# A nanobody on the surface of a fungal octanoyltransferase

The nanobody covered a patch of the Agaricomycetes octanoyltransferase where two stretches of chain, distant in sequence, lay side by side. Each supplied a helical segment and an adjoining loop, mixing charged side chains with small hydrophobic ones, and the enzyme's C-terminal tail bordered the site.

Target sequence: MLPILTHTFRRPLPYLPTLLAQNKIHAFQLENRRVDPDGTPDVVLLLEHRPVYTAGRRQKLDDLEVERDRLQGIGADWVQTDRGGQTTYHGPGQLTVYPLLDIGRNKVPIRDYICNLELSLREHLKIHYKLTHYPSEHTGVFLSPDEKIASIGVHVRHRLTTHGIAMNITKEPTAWFDQVVACGLDGVRAASIEGASGKHVSVPQEAQKFAEIFSKKMGRDLRPLDESHPAIWDIVQDLEQKALAAGPWHNKPTTFR

Starting nanobody: QLQLVESGGGLVQPGGSLRLSCEASGFTFSSAFMGWYRQAPGKQRELVAFISKNSTPIYADSVKGRFTISRDNAKNTVYLQMNSLRPEDTAIYYCAALAKVDGKGKYYWGKGTPVTVSS

The predicted pose of the binder on its target:
């Protein structure tokens, strides 16, 4: 089995360029699979986003434009999506992982793929922080009935995956989540490794630890992406340059101690 | 019936301070987001400060460091402490609540309390 090519971004990524980069890698994988079905690479991207709220189609809020204006006013991007569900958050202090895998070639059913993502998140929390998940019928990882620490949202097209998981590492994501109606009004709140464990943590260190667990759960070796895969390398390097050019963001919610 | 009643507005000199209060009723206050917006003559209503049900505040850039929002769930009241007031802070200040009524989130507004900052 070929190794999965990995790239860990060092700067928070703007959401829309990252979505475009995923789509470009997907298009390359789909096209190259026709010519070289056994040699088309699988890719995993590990990153943080710049602060962004993504709005789904199914809202529990009548005044979405007031909500958008408020959240943009604190320095977050706002992206309307075709996704089902409600508004969610990605941003600094949250580890986001986008596995771009051919689950058809790897003979992994969609349900098993999603299960492996959940198990990777649960094992990371248990092994490194002794945090035991709360059993839930909902996708993602909960620490209690009302506390969600990680989310899973995958898309599968032509048996190629996009999107993936997000896990709250530092306390910063919890303050941004605290501003969203779906979390605040429904009694569900965001948890984080820092908040739940009391330990000092960083997204880069957690990305490295998570990648090792992910490798074991998928039964696949990981290899850093480099110039030997120029089509994918160029897409990823362009995204690194866009992250650099995006500059700083303003404002953030003040957390209570 | 949901009600938001502002008080504490008035005339104040530049550099002065005011404390606005908003008493709320008709919904579960501890579960609501509360905030302050303002509208100056000829301008659109703008966010001043907002505070989540978990007491996490956010502020507009123009007031950050000068204004402080807080809430007292026992009194169903949200406050805005306004320090170092400037003439450009002159506006009608509206209390806002983001609350769930009949399973749906909605923004609710008070009638406003005027604040004038002038020598």
């Amino acid at each position: 089995m070929l190794p999965i090519l990995t790239h860990t971004f060092r700067r928070p990524l703007p959401y829309l360029p990252t979505l475009l980069a995923q789509n470009k890698i997907h298009a390359f994988q789909l096209e190259n699979r026709r010519v070289d079905p056994d040699g088309t690479p699988d890719v995993v991207l590990l990153l943080e986003h710049r602060p962004v709220y993504t709005a789904g189609r199914r809202q529990k809020l009548d005044d979405l434009e007031v909500e958008r204006d408020r959240l943009q006013g604190i320095g977050a991007d706002w992206v309307q999506t075709d996704r089902g569900g409600q508004t969610t958050y990605h941003g600094p202090g949250q580890l986001t992982v986008y596995p771009l895998l051919d689950i058809g070639r790897n003979k992994v059913p969609i349900r098993d793929y999603i299960c492996n993502l959940e198990l990777s998140l649960r094992e990371h929390l248990k092994i490194h922080y002794k945090l035991t998940h709360y059993p839930s019928e909902h996708t993602g990882v909960f620490l209690s009935p009302d506390e969600k620490i990680a989310s899973i949202g995958v898309h599968v097209r032509h048996r190629l995956t996009t999107h993936g998981i997000a896990m709250n590492i530092t306390k910063e994501p919890t303050a941004w989540f605290d501003q969203v109606v779906a979390c605040g009004l429904d009694g569900v709140r965001a948890a984080s490794i820092e908040g739940a464990s009391g330990k000092h943590v960083s997204v880069p260190q957690e990305a490295q630890k998570f990648a090792e667990i992910f490798s074991k759960k998928m039964g696949r070796d990981l290899r850093p992406l480099d110039e030997s895969h120029p089509a994918i390398w160029d897409i990823v390097q362009d995204l690194e340059q866009k992250a650099l050019a995006a500059g700083p963001w303003h404002n953030k919610p003040t957390t209570f101690r | 019936q949901l009600q938001l009643v502002e008080s504490g507005g008035g005339l104040v000199q530049p550099g002065g301070s005011l404390r606005l209060s908003c008493e709320a009723s008709g919904f579960t206050f501890s579960s609501a987001f509360m905030g302050w917006y303002r509208q100056a003559p000829g301008k659109q209503r703008e966010l001043v400060a907002f505070i989540s049900k978990n007491s996490t505040p956010i502020y507009a850039d123009s007031v950050k460091g000068r204004f402080t929002i807080s809430r007292d769930n026992a009194k169903n009241t949200v406050y805005l402490q306004m320090n170092s007031l400037r003439p450009e802070d002159t506006a009608i200040y509206y209390c806002a609540a983001l609350a769930k009524v009949d399973g749906k989130g909605k923004y609710y507004w008070g009638k406003g309390t005027p604040v004038t900052v002038s020598s």

All structures, and the effect of every replacement on binding, were computed rather than measured. Numbering is sequential along each chain and follows no antibody scheme.

At the start, the binder's CDR2 gathered S52, N54 and T56 around target D178. In CDR3, L98 rested on target V181, and Y107 lay along the target helix bearing D63, V66, E67 and R70. Each trial altered the best binder so far, called the reference, and was judged against it.

## Trial 1: F33->L

On a quick pass, F33->L in CDR1 seemed to help predicted binding. The phenylalanine had leaned on target D178 and Q179, whereas leucine touched only Q179. Binder S52 also lost its hydrogen bond to target D178, and binder I58 left target Q179. A smaller side chain may have fitted more comfortably, but these losses did not explain the gain. L33 was carried forward.

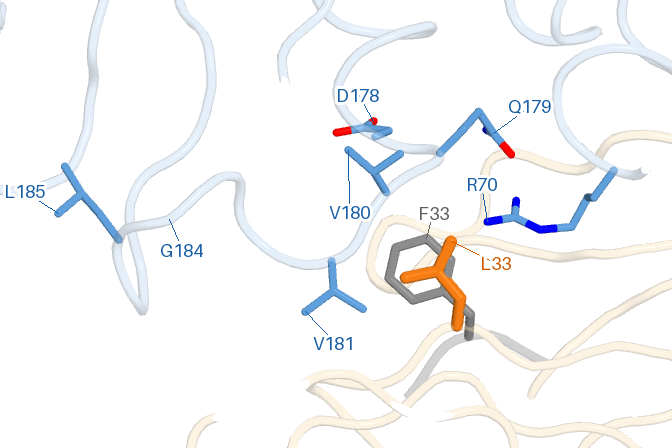
F33->L near target D178, Q179 and V181, with the old side chain in gray, the new one in orange and target residues in blue. Only one of the repeated predictions is pictured each time, with dashes for its possible hydrogen bonds; the discussion ignores those that don't recur across predictions.

## Trial 2: K104->M

Consider K104->M in CDR3, which tended to leave modelled binding alone. The lysine had paired with target D62 in the starting design but had no steady partner in the L33 reference. Methionine settled against target K60 and L61. Elsewhere, binder T56 gained contacts with target A175 and Q179, and binder K106 with target D62, while binder Y107 stopped packing against target D63. The changes brought no net benefit, and K104 stayed.

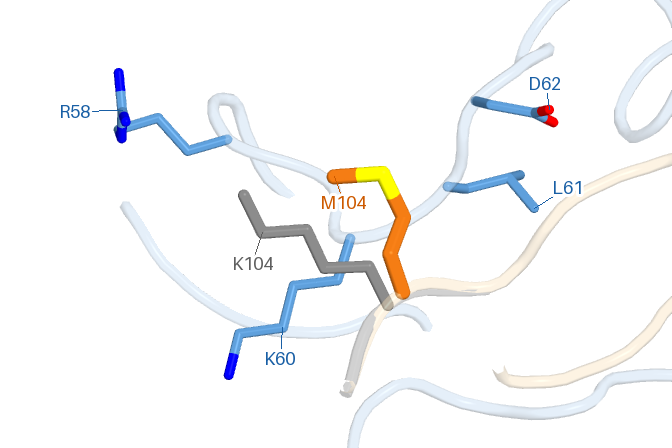
K104->M beside target R58, K60, L61 and D62.

## Trial 3: S52->R/T56->S/Y59->H

Take S52->R/T56->S/Y59->H, all in CDR2. Relative to the reference, predicted affinity fell sharply, and the binder shifted on the target. S52 had sat against target D178, but arginine lay by target D63 and L64 and formed a salt bridge with E67. Binder position 56 lost its contact with target T255, and position 59 went from grazing target T254 to grazing L185.

A long arginine may not have fitted where serine had, although no single replacement could be blamed. All three were discarded.

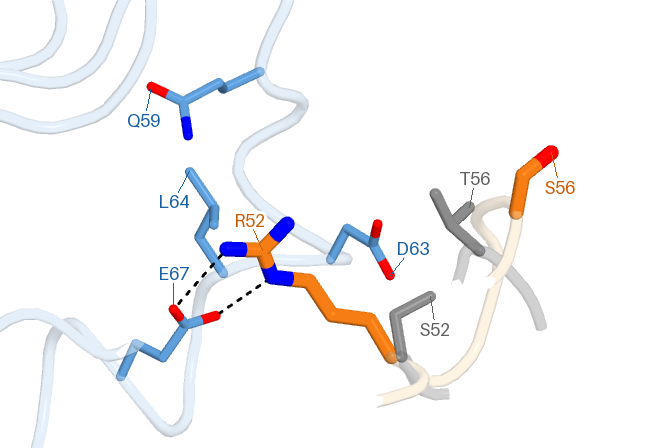
S52->R/T56->S near target Q59, D63, L64 and E67, with the old binder laid onto the new pose.

## Trial 4: K106->R

At a glance, K106->R in CDR3 seemed neutral for computed binding. Both side chains merely brushed target D63, so exchanging one positive group for another changed little. A new contact between binder Y59 and target R257 brought no evident advantage, and the reference stood.

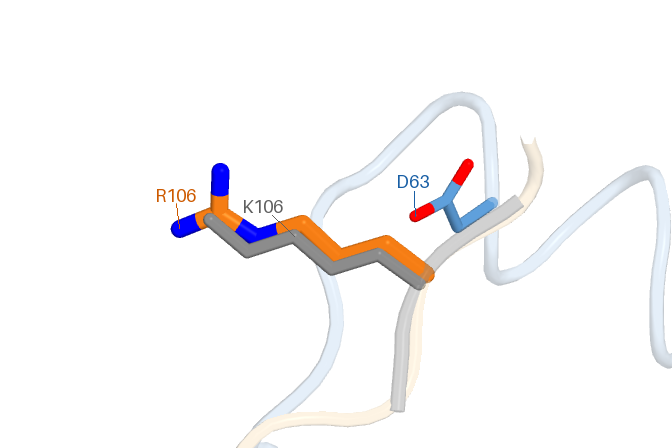
K106->R next to target D63.

## Trial 5: K104->E

Consider K104->E, which improved predicted binding. Where lysine had lacked a stable partner, glutamate lay against target R58 and Q86 and hydrogen-bonded to the backbone of Q59. The surrounding loop engaged too: binder K100 bonded to the backbone of target G184, and the backbone of binder G105 to target R58 and Q86.

Methionine had also found contacts here without helping, so the benefit probably came from the carboxylate, which can accept a backbone hydrogen bond and suits a nearby arginine. E104 joined L33 in the reference.

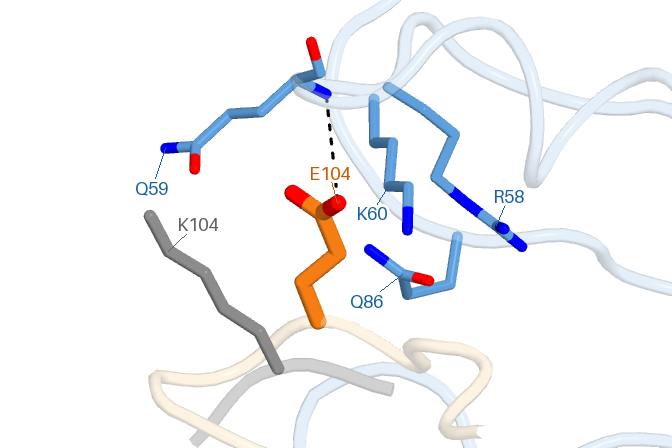
K104->E among target R58, Q59, K60 and Q86.

## Trial 6: L98->P

Take L98->P in CDR3. Against the reference, expected affinity was greatly lowered. Leucine had rested on target V181, but the variant could not be placed reliably, so its contacts were unknown. Proline restricts the backbone and removes an amide hydrogen, and it may have distorted the base of the loop as well as shortening a hydrophobic side chain. L98 was kept.

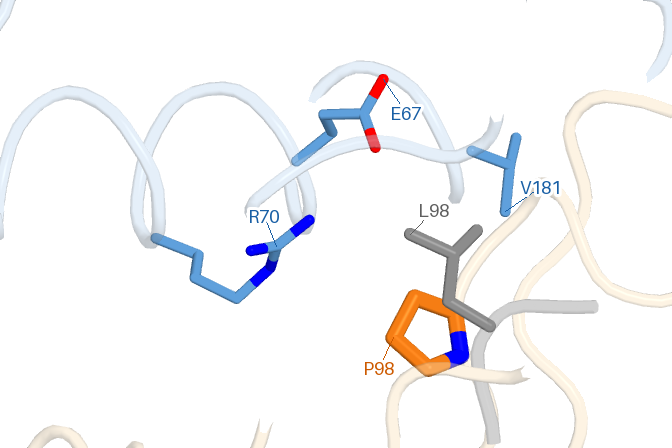
L98->P near target E67, R70 and V181, with the variant laid onto the earlier design's pose.

## Trial 7: G105->A

A quick look at G105->A in CDR3 suggested little change in predicted binding. Glycine's backbone had bonded to target R58 and Q86. Alanine kept the R58 bond, lost the one to Q86 and reached target V181. A small hydrophobic gain plausibly offset the polar loss, and the reference retained glycine.

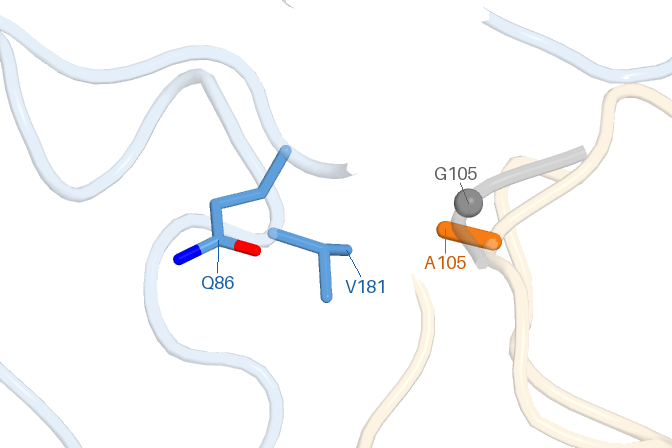
G105->A with target Q86 and V181.

## Trial 8: N54->H

Next came N54->H in CDR2, which left modelled binding about where it was. Asparagine had hydrogen-bonded to target D178, whereas histidine leaned on target R189. Binder T56 picked up a bond to target D178, and binder G105 lost its bond to target Q86. This looked like an even exchange, and it was not adopted.

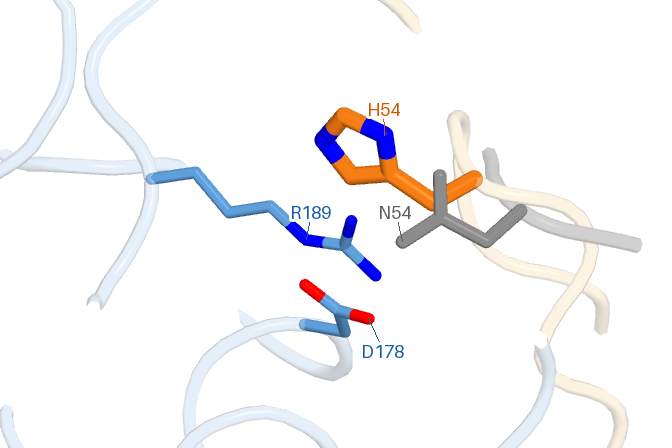
N54->H with target D178 and R189.

## Trial 9: L98->M

Consider L98->M. Relative to the reference, computed affinity was lowered. Methionine still touched target V181, as leucine had, but binder E104 no longer lay against target R58. Together with the proline result, this suggested that leucine's branched shape helped position CDR3 in a way that hydrophobicity alone could not. Leucine stayed.

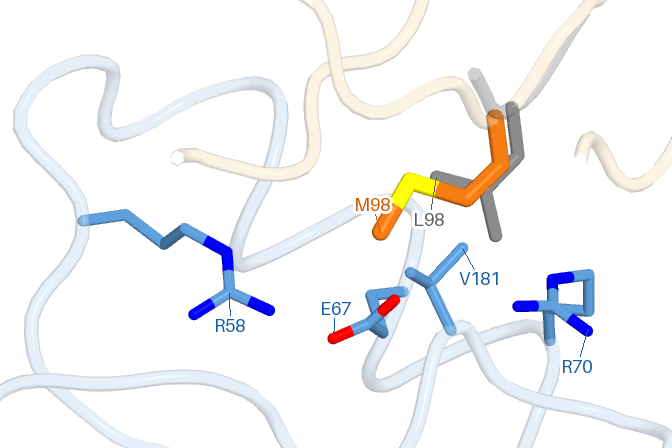
L98->M amid target R58, E67, R70 and V181.

## Trial 10: K106->Y

On a quick pass, K106->Y seemed to hurt predicted binding. Lysine had only skimmed target Q59 and D63, while tyrosine pressed against Q59 and hydrogen-bonded to it. Binder K100 gained a bond to the backbone of target A182, and binder E104 one to target Q86. However, E104 lost both its packing against target R58 and its bond to the Q59 backbone. The ring may have displaced interactions worth more than those it added, and K106 was retained.

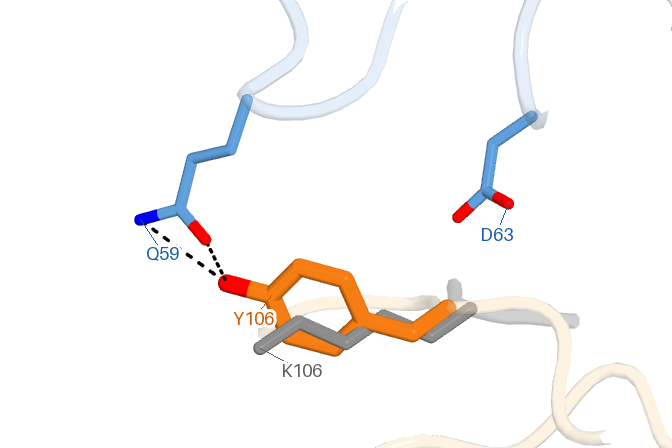
K106->Y beside target Q59 and D63.

## Trial 11: K53->R/N54->F/G105->A

Consider K53->R/N54->F/G105->A, which improved modelled binding. In CDR2, K53 had scarcely reached target V180, but arginine lay on target G187 and hydrogen-bonded to the backbone of V188. Binder F54 gave up asparagine's bond to target D178 and instead covered both D178 and R189. In CDR3, A105 exchanged backbone bonds to target R58 and Q86 for contact with V181.

Alanine alone had been neutral, which pointed toward the CDR2 pair, though this trial could not divide the credit. All three entered the reference.

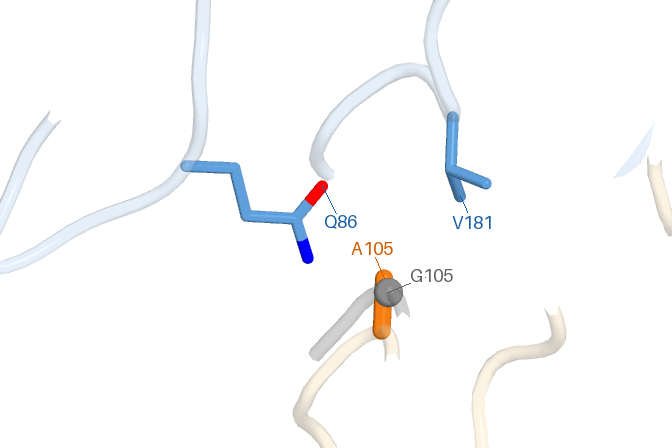
The G105->A replacement beside target Q86 and V181.

## Trial 12: F50->E

Take F50->E in CDR2. Compared with the new reference, predicted affinity dropped steeply. The ring had lain against target R70, and glutamate formed a salt bridge with that arginine and touched target F256. Binder L33 also reached target R70, but binder R53 lost target G187, and binder E104 lost its hold on target Q59.

A charge inside an interface must shed water, and the salt bridge probably repaid neither that cost nor the lost aromatic packing. F50 stayed.

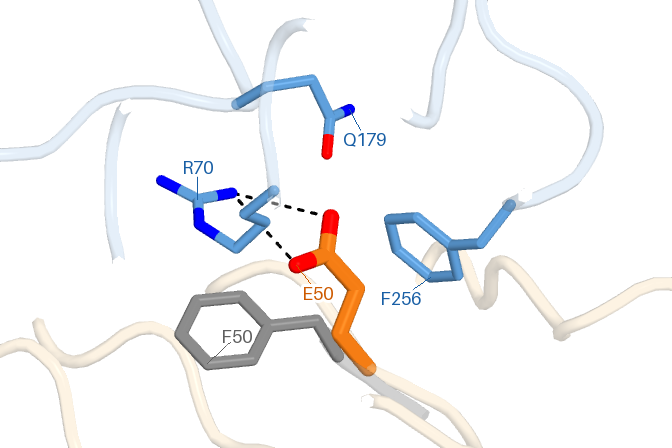
F50->E near target R70, Q179 and F256.

## Trial 13: I58->T

At first sight, I58->T in CDR2 seemed neutral for expected binding. Threonine preserved isoleucine's contact with target I74 and added target F256, which binder A60 now touched as well. The position apparently tolerated a smaller, more polar branched side chain, but the reference kept I58.

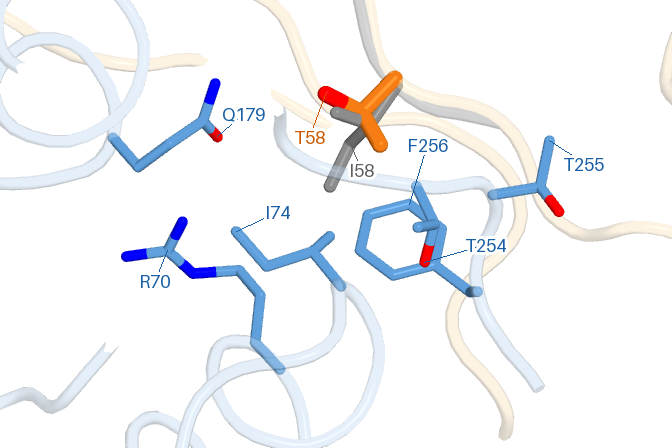
I58->T with target R70, I74, Q179 and the tail residues T254 to F256.

## Trial 14: F54->N

Consider the reversion F54->N, which worsened predicted binding. Asparagine recovered its hydrogen bond to target D178 but gave up the ring's packing against D178 and R189, and binder R53 slipped off target G187.

This isolated a contribution from F54, at least alongside R53 and A105. Histidine had reached only target R189 and been neutral, so the larger ring may have mattered by spanning both residues and steadying its neighbour. F54 remained.

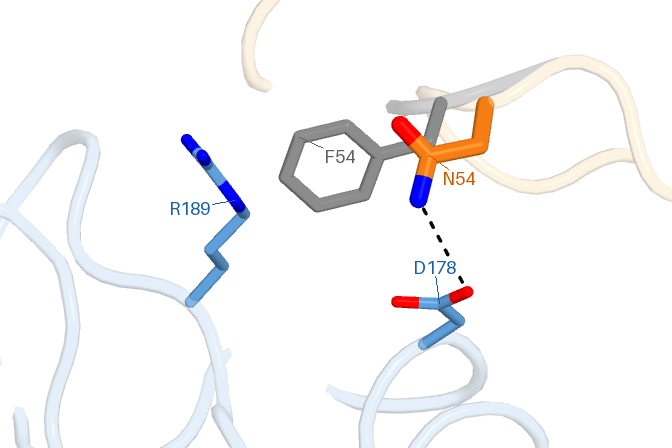
F54->N beside target D178 and R189.

## Trial 15: Y107->F

Take Y107->F in CDR3. Relative to the reference, computed affinity was lowered. Phenylalanine kept the backbone bond to target D63 and the packing along D63, V66 and E67. Only the hydrogen bonds to target E67 and R70 disappeared, making the missing hydroxyl the likely cause. Tyrosine was kept.

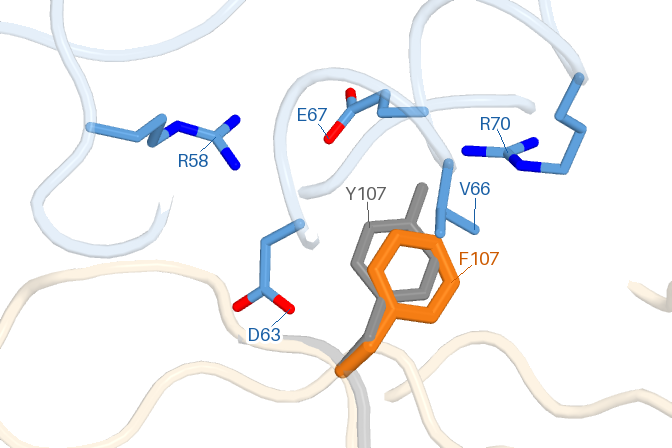
Y107->F near target D63, V66, E67 and R70.

## The resulting design

The best design was the one from trial 11, carrying F33->L/K53->R/N54->F/K104->E/G105->A. Its predicted binding was far better than that of the start, and its interface was modelled with confidence.

Final nanobody: QLQLVESGGGLVQPGGSLRLSCEASGFTFSSALMGWYRQAPGKQRELVAFISRFSTPIYADSVKGRFTISRDNAKNTVYLQMNSLRPEDTAIYYCAALAKVDGEAKYYWGKGTPVTVSS

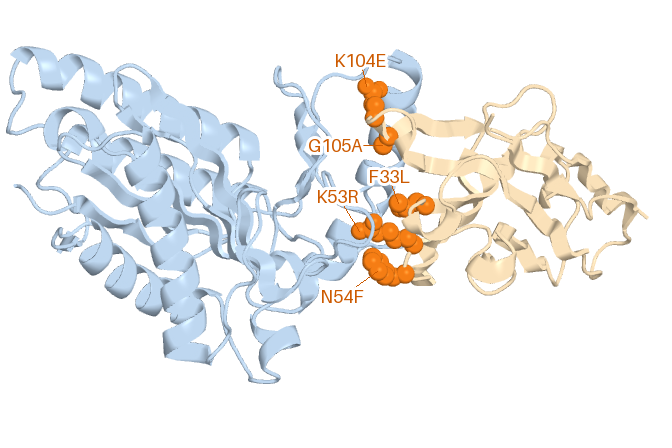
The whole final complex, with the target in pale blue, the binder in pale orange and side chains that differ from the start as orange spheres.

## What this target wants from a binder

Along the target helix from D63 to R70, the predictions favored aromatic binder residues: tyrosine at 107, for both its ring and its hydroxyl, and phenylalanine at 50 against target R70. Over the target's D178 to R189 stretch, they favored leucines at binder positions 33 and 98 and phenylalanine at 54. Binder R53 reached the target backbone there, although its separate worth was untested. At binder position 104, they preferred a glutamate able to bond to the backbone of target Q59.

The binder had some latitude for threonine at 58, glycine or alanine at 105, and lysine or arginine at 106. The predictions disfavored glutamate at 50, proline or methionine at 98, tyrosine at 106, and the combined CDR2 change that put arginine at 52. Both variants whose new side chain formed a salt bridge were predicted to bind far worse, so a new charge pair was a poor guide when established contacts were lost with it.